The target was a CARD domain-containing protein from Saganbacteria, possibly a single domain of it.

Target sequence: MADNDAIIKLQEDIKRFLEVYQVLSPEGKAQFEAQMAGAIKDRDEKTKKLYQALLQAAKDGREIEEAIEEMKKASSS

Starting antibody Fv, with heavy (H:) and light (L:) chains each numbered sequentially: VH: QVQLQQSGPELVKPGVSVKISCKASGYTFTRYDMYWVKQRPGQGLEWIGWINPRKGSTKYNEKFKGKATLTADTSSSTASMQLSSLTSEDSAVYFCARNDSFGFLYWGQGTSVTVSS VL: DIVLTQSPASLAVSLGQRATISCRASESLYFLGFLYLNWYQQKPGQPPKLLIYRASTLQSGIPARFSGSGSRTDFTLTINPVEADDVATYYCQQLLYIPFTFGSGTKLEIK

The predicted pose of the binder on its target:
Amino acid sequence: MADNDAIIKLQEDIKRFLEVYQVLSPEGKAQFEAQMAGAIKDRDEKTKKLYQALLQAAKDGREIEEAIEEMKKASSS
Amino acid sequence: QVQLQQSGPELVKPGVSVKISCKASGYTFTRYDMYWVKQRPGQGLEWIGWINPRKGSTKYNEKFKGKATLTADTSSSTASMQLSSLTSEDSAVYFCARNDSFGFLYWGQGTSVTVSS
Amino acid sequence: DIVLTQSPASLAVSLGQRATISCRASESLYFLGFLYLNWYQQKPGQPPKLLIYRASTLQSGIPARFSGSGSRTDFTLTINPVEADDVATYYCQQLLYIPFTFGSGTKLEIK
């Protein structure tokens, strides 16, 4: 039950990230990335790796399900 | 200077289709998505969808799937929207808009579509 | 679909006074450090004009008498002082959840 709720929340956050990134202009993407870089600079390395993987999926235009799979790989390494 | 010039007003009968164009100038057309918005008196503003002009990929508000078809011609820097099987519910002003940062900064002047029997 | 409820539907304000327009979202518009709420001004026969983006960031070229504030679901556009040129309809818009949605509008008049 708790694991299922956490998985659903993560999938929703990934979906939101990908959709938001798509709607931003090139200038907006730069502002978003600058904000995120500042927000994660003091976080643990696992969180930084997850963010970078998600950002790369967004830049590559990956589908939500594909991006979730890539995030799973990044989190287990 | 960024400009979005839309095609002129349309007066049409129910059941036909119409194509609205939006010609872009003053920026690199393929770098920015083009958005479409419907405005009916008393109904406010509704987002229809967007198109990525470089890839031709689109995203639609589910309400407008089957009604609106978005295309882009990079050689003429023109985005177009076709509205099919017109009814009185489609009578509105239609805008194209370009995203900028986090909002729609640049808008076309609007195209009035009037569907009458 | 995210519903944006604007209040009031219409507002009459004396020249030189403060106008306050509210927009309430049915879901939080906060995501990863940003608020995805914009404000537009529209005059009859014209397209919408972007005033404020990310809830509080003033668009270049917009007078400083326009300001925006808010958090997660409750947002405010403030016009202070109101000038004659501000007679228009004002819309909030969210750009976080597809389909993107607009508020129902607030008509500002000078009394």

All structures and outcomes here came from a predictive model rather than from measurement, so real binding may differ.

The first step was L:F31W + L:I98H. L:Phe31 had rested against target Asp13, Arg16 and Phe17, and L:Ile98 against Glu19. The pair was predicted to be harmful, and the starting design remained the current lead. The tryptophan reached target Val20 and Phe32 but left Asp13, while the histidine only grazed Glu19. Either loss may have outweighed a new salt bridge from H:Lys59 to Glu19.

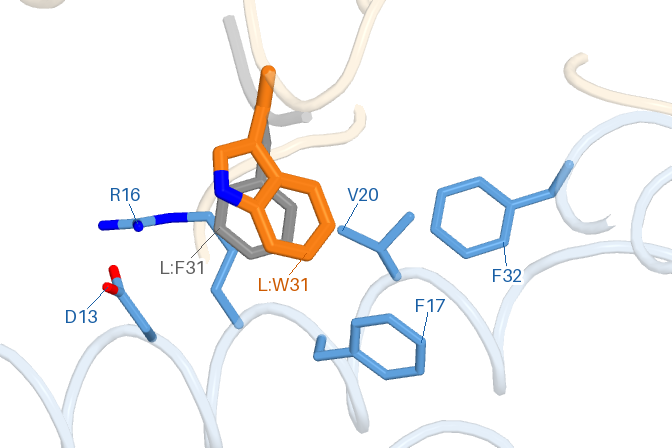
L:F31W, with the old side chain in gray, the new one in orange, and target Asp13, Arg16, Phe17, Val20 and Phe32 in blue. Here and below, any dashes link polar atoms that lie close in one sampled model; the text follows the consensus of the predictions, so the two can differ.

Step 2, H:S101Y, replaced a serine that hydrogen-bonded to target Gln31 and, through its backbone, to Ser25. The prediction was that this would be harmful. Tyrosine kept the backbone bonds and lay against target Glu27, but the bond to Gln31 disappeared, which was the likely cost.

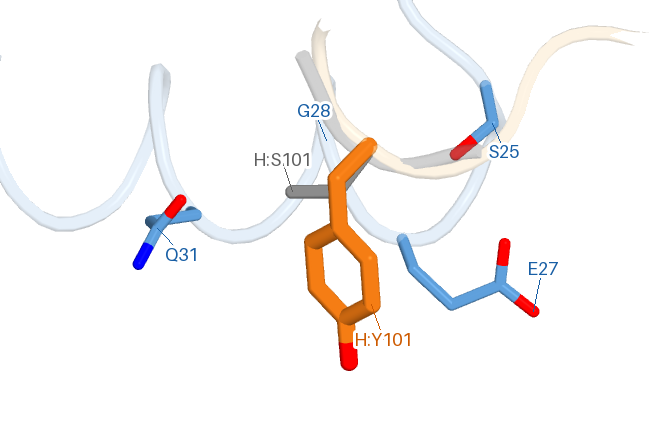
H:S101Y beside target Ser25, Glu27 and Gln31.

In step 3, H:D100H + H:S101D changed the same serine along with an aspartate that sat near the like charge of target Glu27. Predicted to be helpful, this design became the current lead. H:His100 packed against Glu27, and H:Asp101 preserved the bonds to Ser25 and Gln31. Relief of repulsion at H:100 was plausible, although the new aspartate was also close to Glu27 and neither replacement was tested alone.

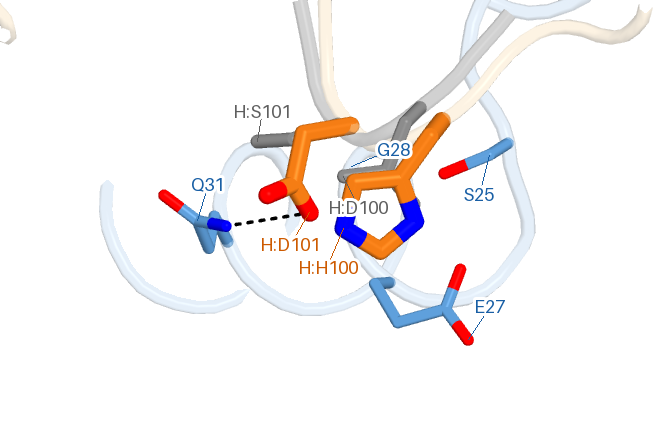
H:D100H + H:S101D with target Ser25, Glu27 and Gln31.

H:W50S + L:L32Y made up step 4. H:Trp50 had touched target Gln22, and L:Leu32 had nestled among Phe17, Phe32 and Met36. The combination was predicted to be very harmful. Serine made no stable contact, and tyrosine retained only Met36. Removing a large ring and disturbing a hydrophobic fit could both have contributed.

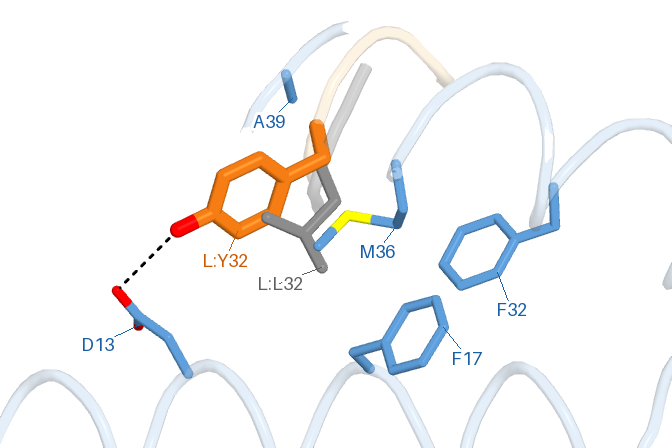
L:L32Y near target Phe17, Phe32 and Met36.

Step 5 tried L:Y36L + L:L96M, where the tyrosine had contacted target Val20 and the leucine Arg16. This too came out as very harmful in the prediction. Both new side chains kept those partners, so the contacts did not explain the drop.

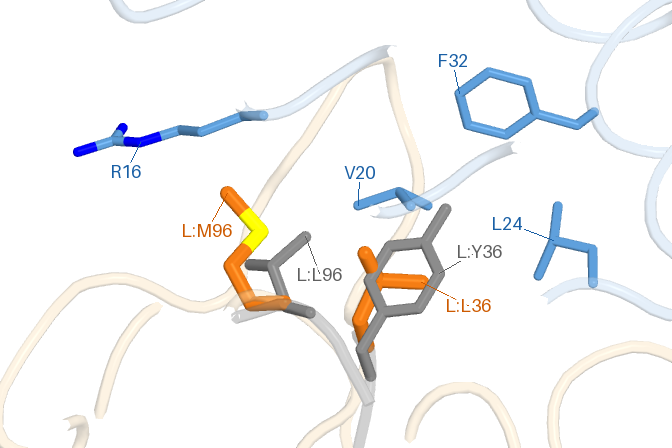
L:Y36L + L:L96M with target Arg16, Val20, Leu24 and Phe32.

Step 6, L:L96K, changed only the leucine lying against target Arg16. It was predicted to be strongly harmful. Lysine lost that packing and merely brushed target Phe17 and Val20. A positive charge probably fitted poorly between an arginine and hydrophobic residues, and the preceding methionine variant left open that leucine's branched shape mattered as well.

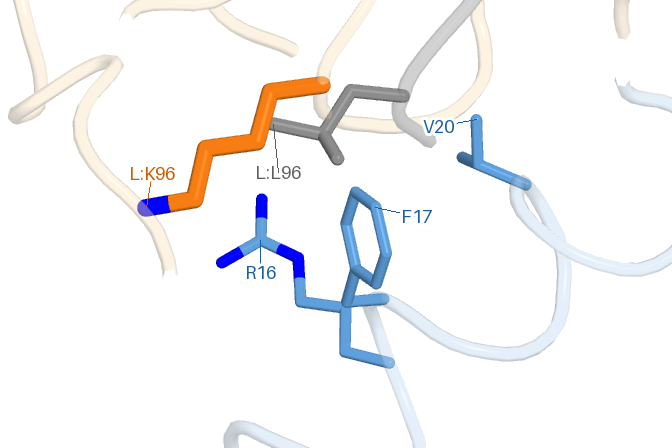
L:L96K next to target Arg16, Phe17 and Val20.

In step 7, L:F100L shrank a side chain that had pressed on target Val23. The replacement was predicted to be helpful and joined the current lead. Leucine hardly reached Val23, but H:Trp50 now met it, L:Phe31 met target Phe32, and H:Arg31 formed a salt bridge with Glu27. Meanwhile H:Tyr35, L:Leu32 and L:Phe34 each gave up some packing. The smaller residue may have let the surrounding loops settle more favorably.

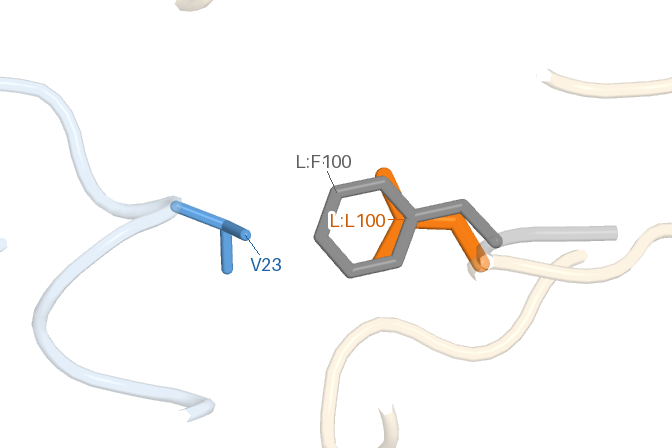
L:F100L and target Val23.

Step 8 was H:Y32H + L:L32V. H:Tyr32 had covered target Ser25, Pro26 and Glu27 and hydrogen-bonded to Glu27, while L:Leu32 by then touched Phe17, Phe32 and Tyr51. A harmful effect was predicted. Histidine kept only Pro26, valine touched only Met36, and H:Arg31 lost its hold on Pro26 and Glu27. Both side chains were probably too short for their old roles, though their effects could not be separated.

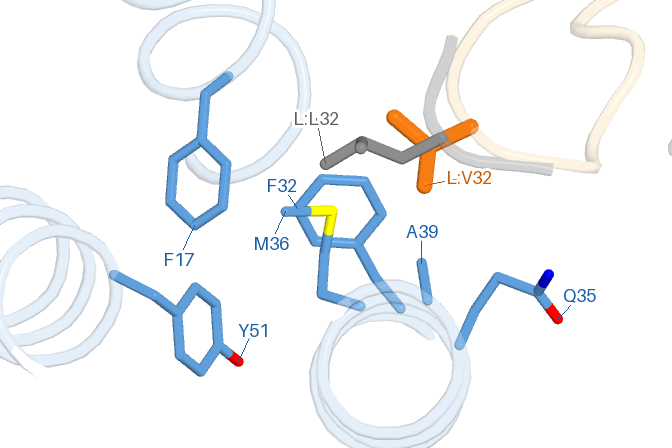
L:L32V among target Phe17, Phe32, Met36 and Tyr51.

Step 9 combined H:Y35R + L:Y97F. H:Tyr35 had hydrogen-bonded to the backbone of target Val23, and L:Tyr97 had leaned on Arg16. The pair was predicted to be harmless, with no gain, and was not kept. Arginine supplied the same backbone bond and phenylalanine the same packing, which likely explained the tolerance.

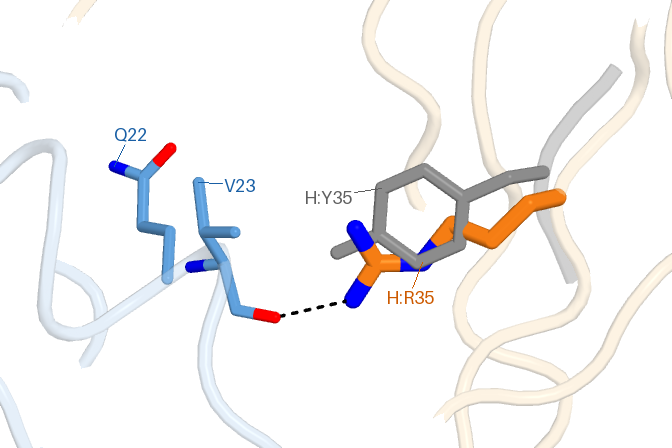
H:Y35R beside target Gln22 and Val23.

H:H100W, in step 10, enlarged a histidine that now only skimmed target Ser25. The predicted effect was neutral, leaving the current lead in place. Tryptophan lay against target Glu27, and H:Asp101 was no longer near that charge. Extra bulk here seemed to be accepted but unrewarded.

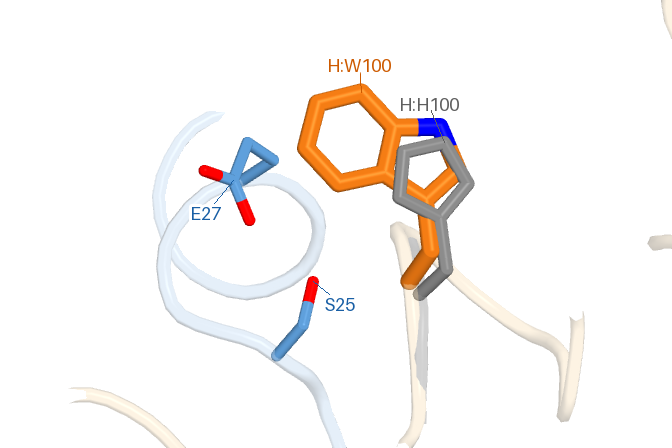
H:H100W with target Ser25 and Glu27.

Step 11, H:D101Q, replaced the aspartate that bonded to target Ser25 and Gln31 while sitting near Glu27. It was predicted to be harmless but no better, and the aspartate stayed. Glutamine held the same bonds without the like charge, suggesting that this repulsion had cost little.

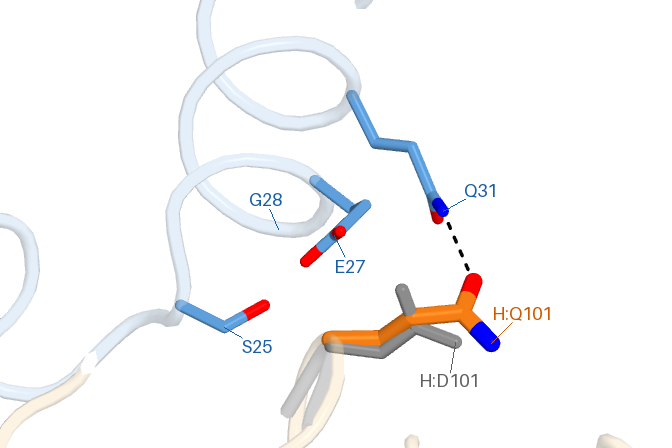
H:D101Q near target Ser25, Glu27 and Gln31.

Step 12 introduced H:Y35V + H:D101P at two residues that had hydrogen-bonded to the target, the first at Val23 and the second at Ser25 and Gln31. The result was predicted to be severely harmful. The antibody could not be placed on the target reliably, so no new contacts could be read. Valine has no side-chain donor, and proline lacks a backbone NH and restricts loop shape, so either might have undone these bonds.

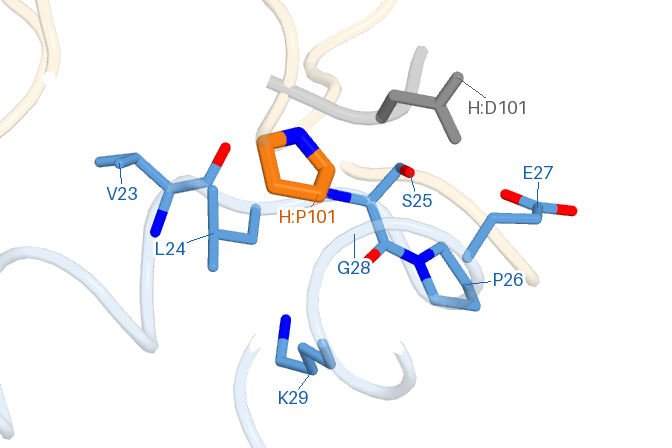
H:D101P laid onto the earlier design's pose, alongside target Val23 through Lys29.

Step 13 was H:D101Q + L:F31Y. H:Asp101 had bonded to target Ser25 and Gln31, and L:Phe31 had contacted Asp13, Arg16, Phe17 and Phe32. Together the replacements were predicted to be helpful, and both entered the current lead. Glutamine again preserved its bonds. Tyrosine kept the ring contacts, added target Val20, and hydrogen-bonded to both the side chain and backbone of Asp13. Since H:D101Q alone had been neutral, the gain most likely came from the new hydroxyl.

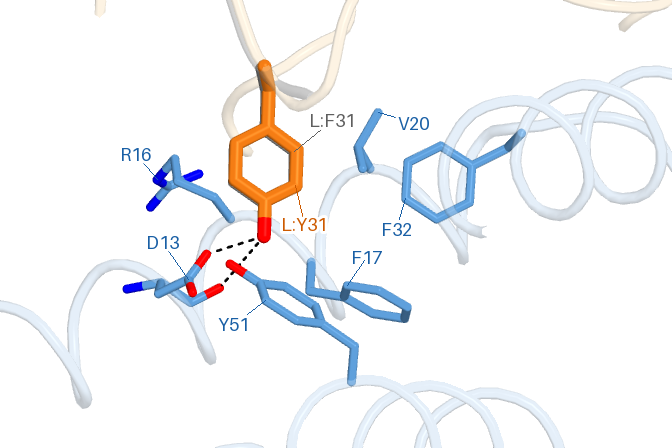
L:F31Y with target Asp13, Arg16, Phe17, Val20 and Phe32.

In step 14, L:Y31M + L:L95Y replaced that tyrosine and a leucine touching target Val23. This was predicted to be very harmful. Methionine kept target Phe17, Val20 and Phe32 but lost Asp13 and Arg16. L:Tyr95 bonded to the Val23 backbone and reached Leu24, while L:Ile98 lost contact with Val23. The missing Asp13 bonds were a likely cause, though crowding at L:95 could not be excluded.

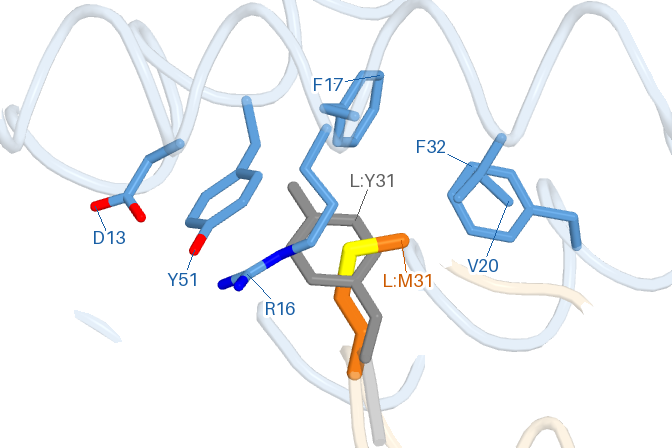
L:Y31M among target Asp13, Arg16, Phe17, Val20 and Phe32.

Step 15, L:Y31F + L:Y36F, took the hydroxyls from the tyrosine bonded to target Asp13 and the one resting on Val20. The prediction marked it as harmful. Both rings still packed against the target, but L:Phe31 had neither the Asp13 bonds nor the Phe32 contact. That supported a role for the L:Tyr31 hydroxyl without settling the value of the other.

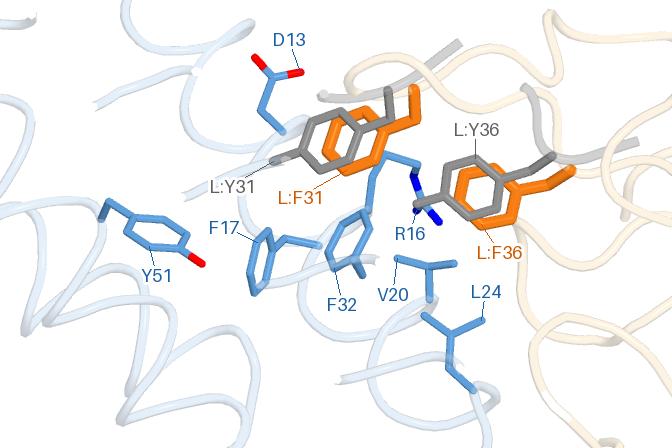
L:Y31F + L:Y36F near target Asp13, Arg16, Phe17 and Val20.

Step 16 applied L:L32N + L:F34Y. L:Leu32 had sat against target Phe17, Phe32 and Tyr51, and L:Phe34 against Gln35. These replacements were predicted to be harmful and were dropped. Asparagine touched only target Met36. L:Tyr34 and L:Arg54 gained hydrogen bonds to Gln35, but H:Tyr35 lost its bond to Val23. The new polar contacts probably did not repay the loss of leucine from an aromatic patch.

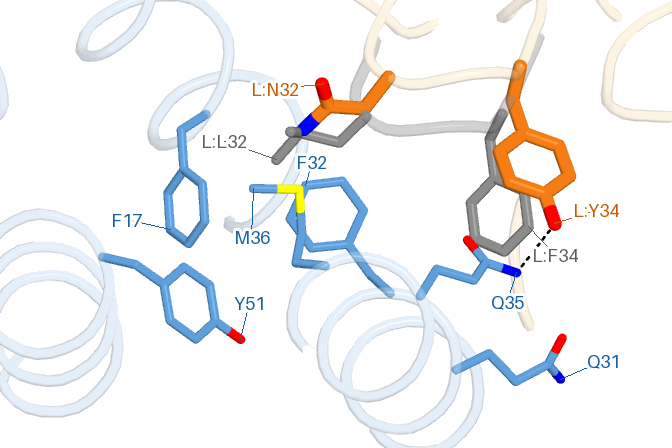
L:L32N + L:F34Y with target Phe17, Phe32, Gln35, Met36 and Tyr51.

The best design was that of step 13, carrying H:D100H + H:S101Q + L:F31Y + L:F100L. It was predicted to be far better than the start, and its interface was modelled with confidence.

Final sequence: VH: QVQLQQSGPELVKPGVSVKISCKASGYTFTRYDMYWVKQRPGQGLEWIGWINPRKGSTKYNEKFKGKATLTADTSSSTASMQLSSLTSEDSAVYFCARNHQFGFLYWGQGTSVTVSS VL: DIVLTQSPASLAVSLGQRATISCRASESLYYLGFLYLNWYQQKPGQPPKLLIYRASTLQSGIPARFSGSGSRTDFTLTINPVEADDVATYYCQQLLYIPLTFGSGTKLEIK

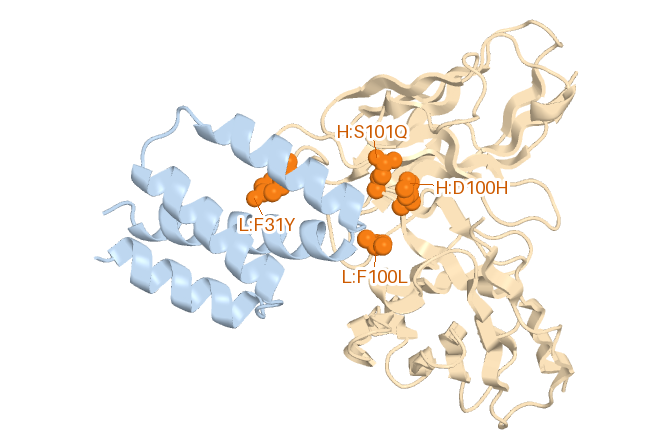
The final complex, with the target in pale blue, the binder in pale orange and the side chains that differ from the start as orange spheres.

On the target's helical face, the predictions favored hydrophobic packing with a well-placed polar group. L:31 did best as tyrosine, with its ring on target Arg16, Phe17, Val20 and Phe32 and its hydroxyl at Asp13. Leucine was favored at L:96, against Arg16, and at L:32, where every alternative lost Phe17 and Phe32. L:Tyr36 on Val20 also looked worth keeping, although L:32 and L:36 were only ever changed alongside another position.

From target Val23 to Gln31, the predictions favored an intact set of hydrogen bonds: donors at H:35 and H:99 for the Val23 backbone, H:Tyr32 for Glu27, and a polar residue at H:101 that reached Gln31 while its backbone paired with Ser25. H:Trp50 and H:Phe102 supplied packing around them, L:100 did better as leucine than as phenylalanine, and H:100 accepted histidine or tryptophan. The predictions argued directly against lysine at L:96 and tyrosine at H:101. With the weaker evidence of paired replacements, they also argued against proline at H:101, smaller residues at H:32 or H:50, and trading hydrophobic packing for extra hydrogen bonds.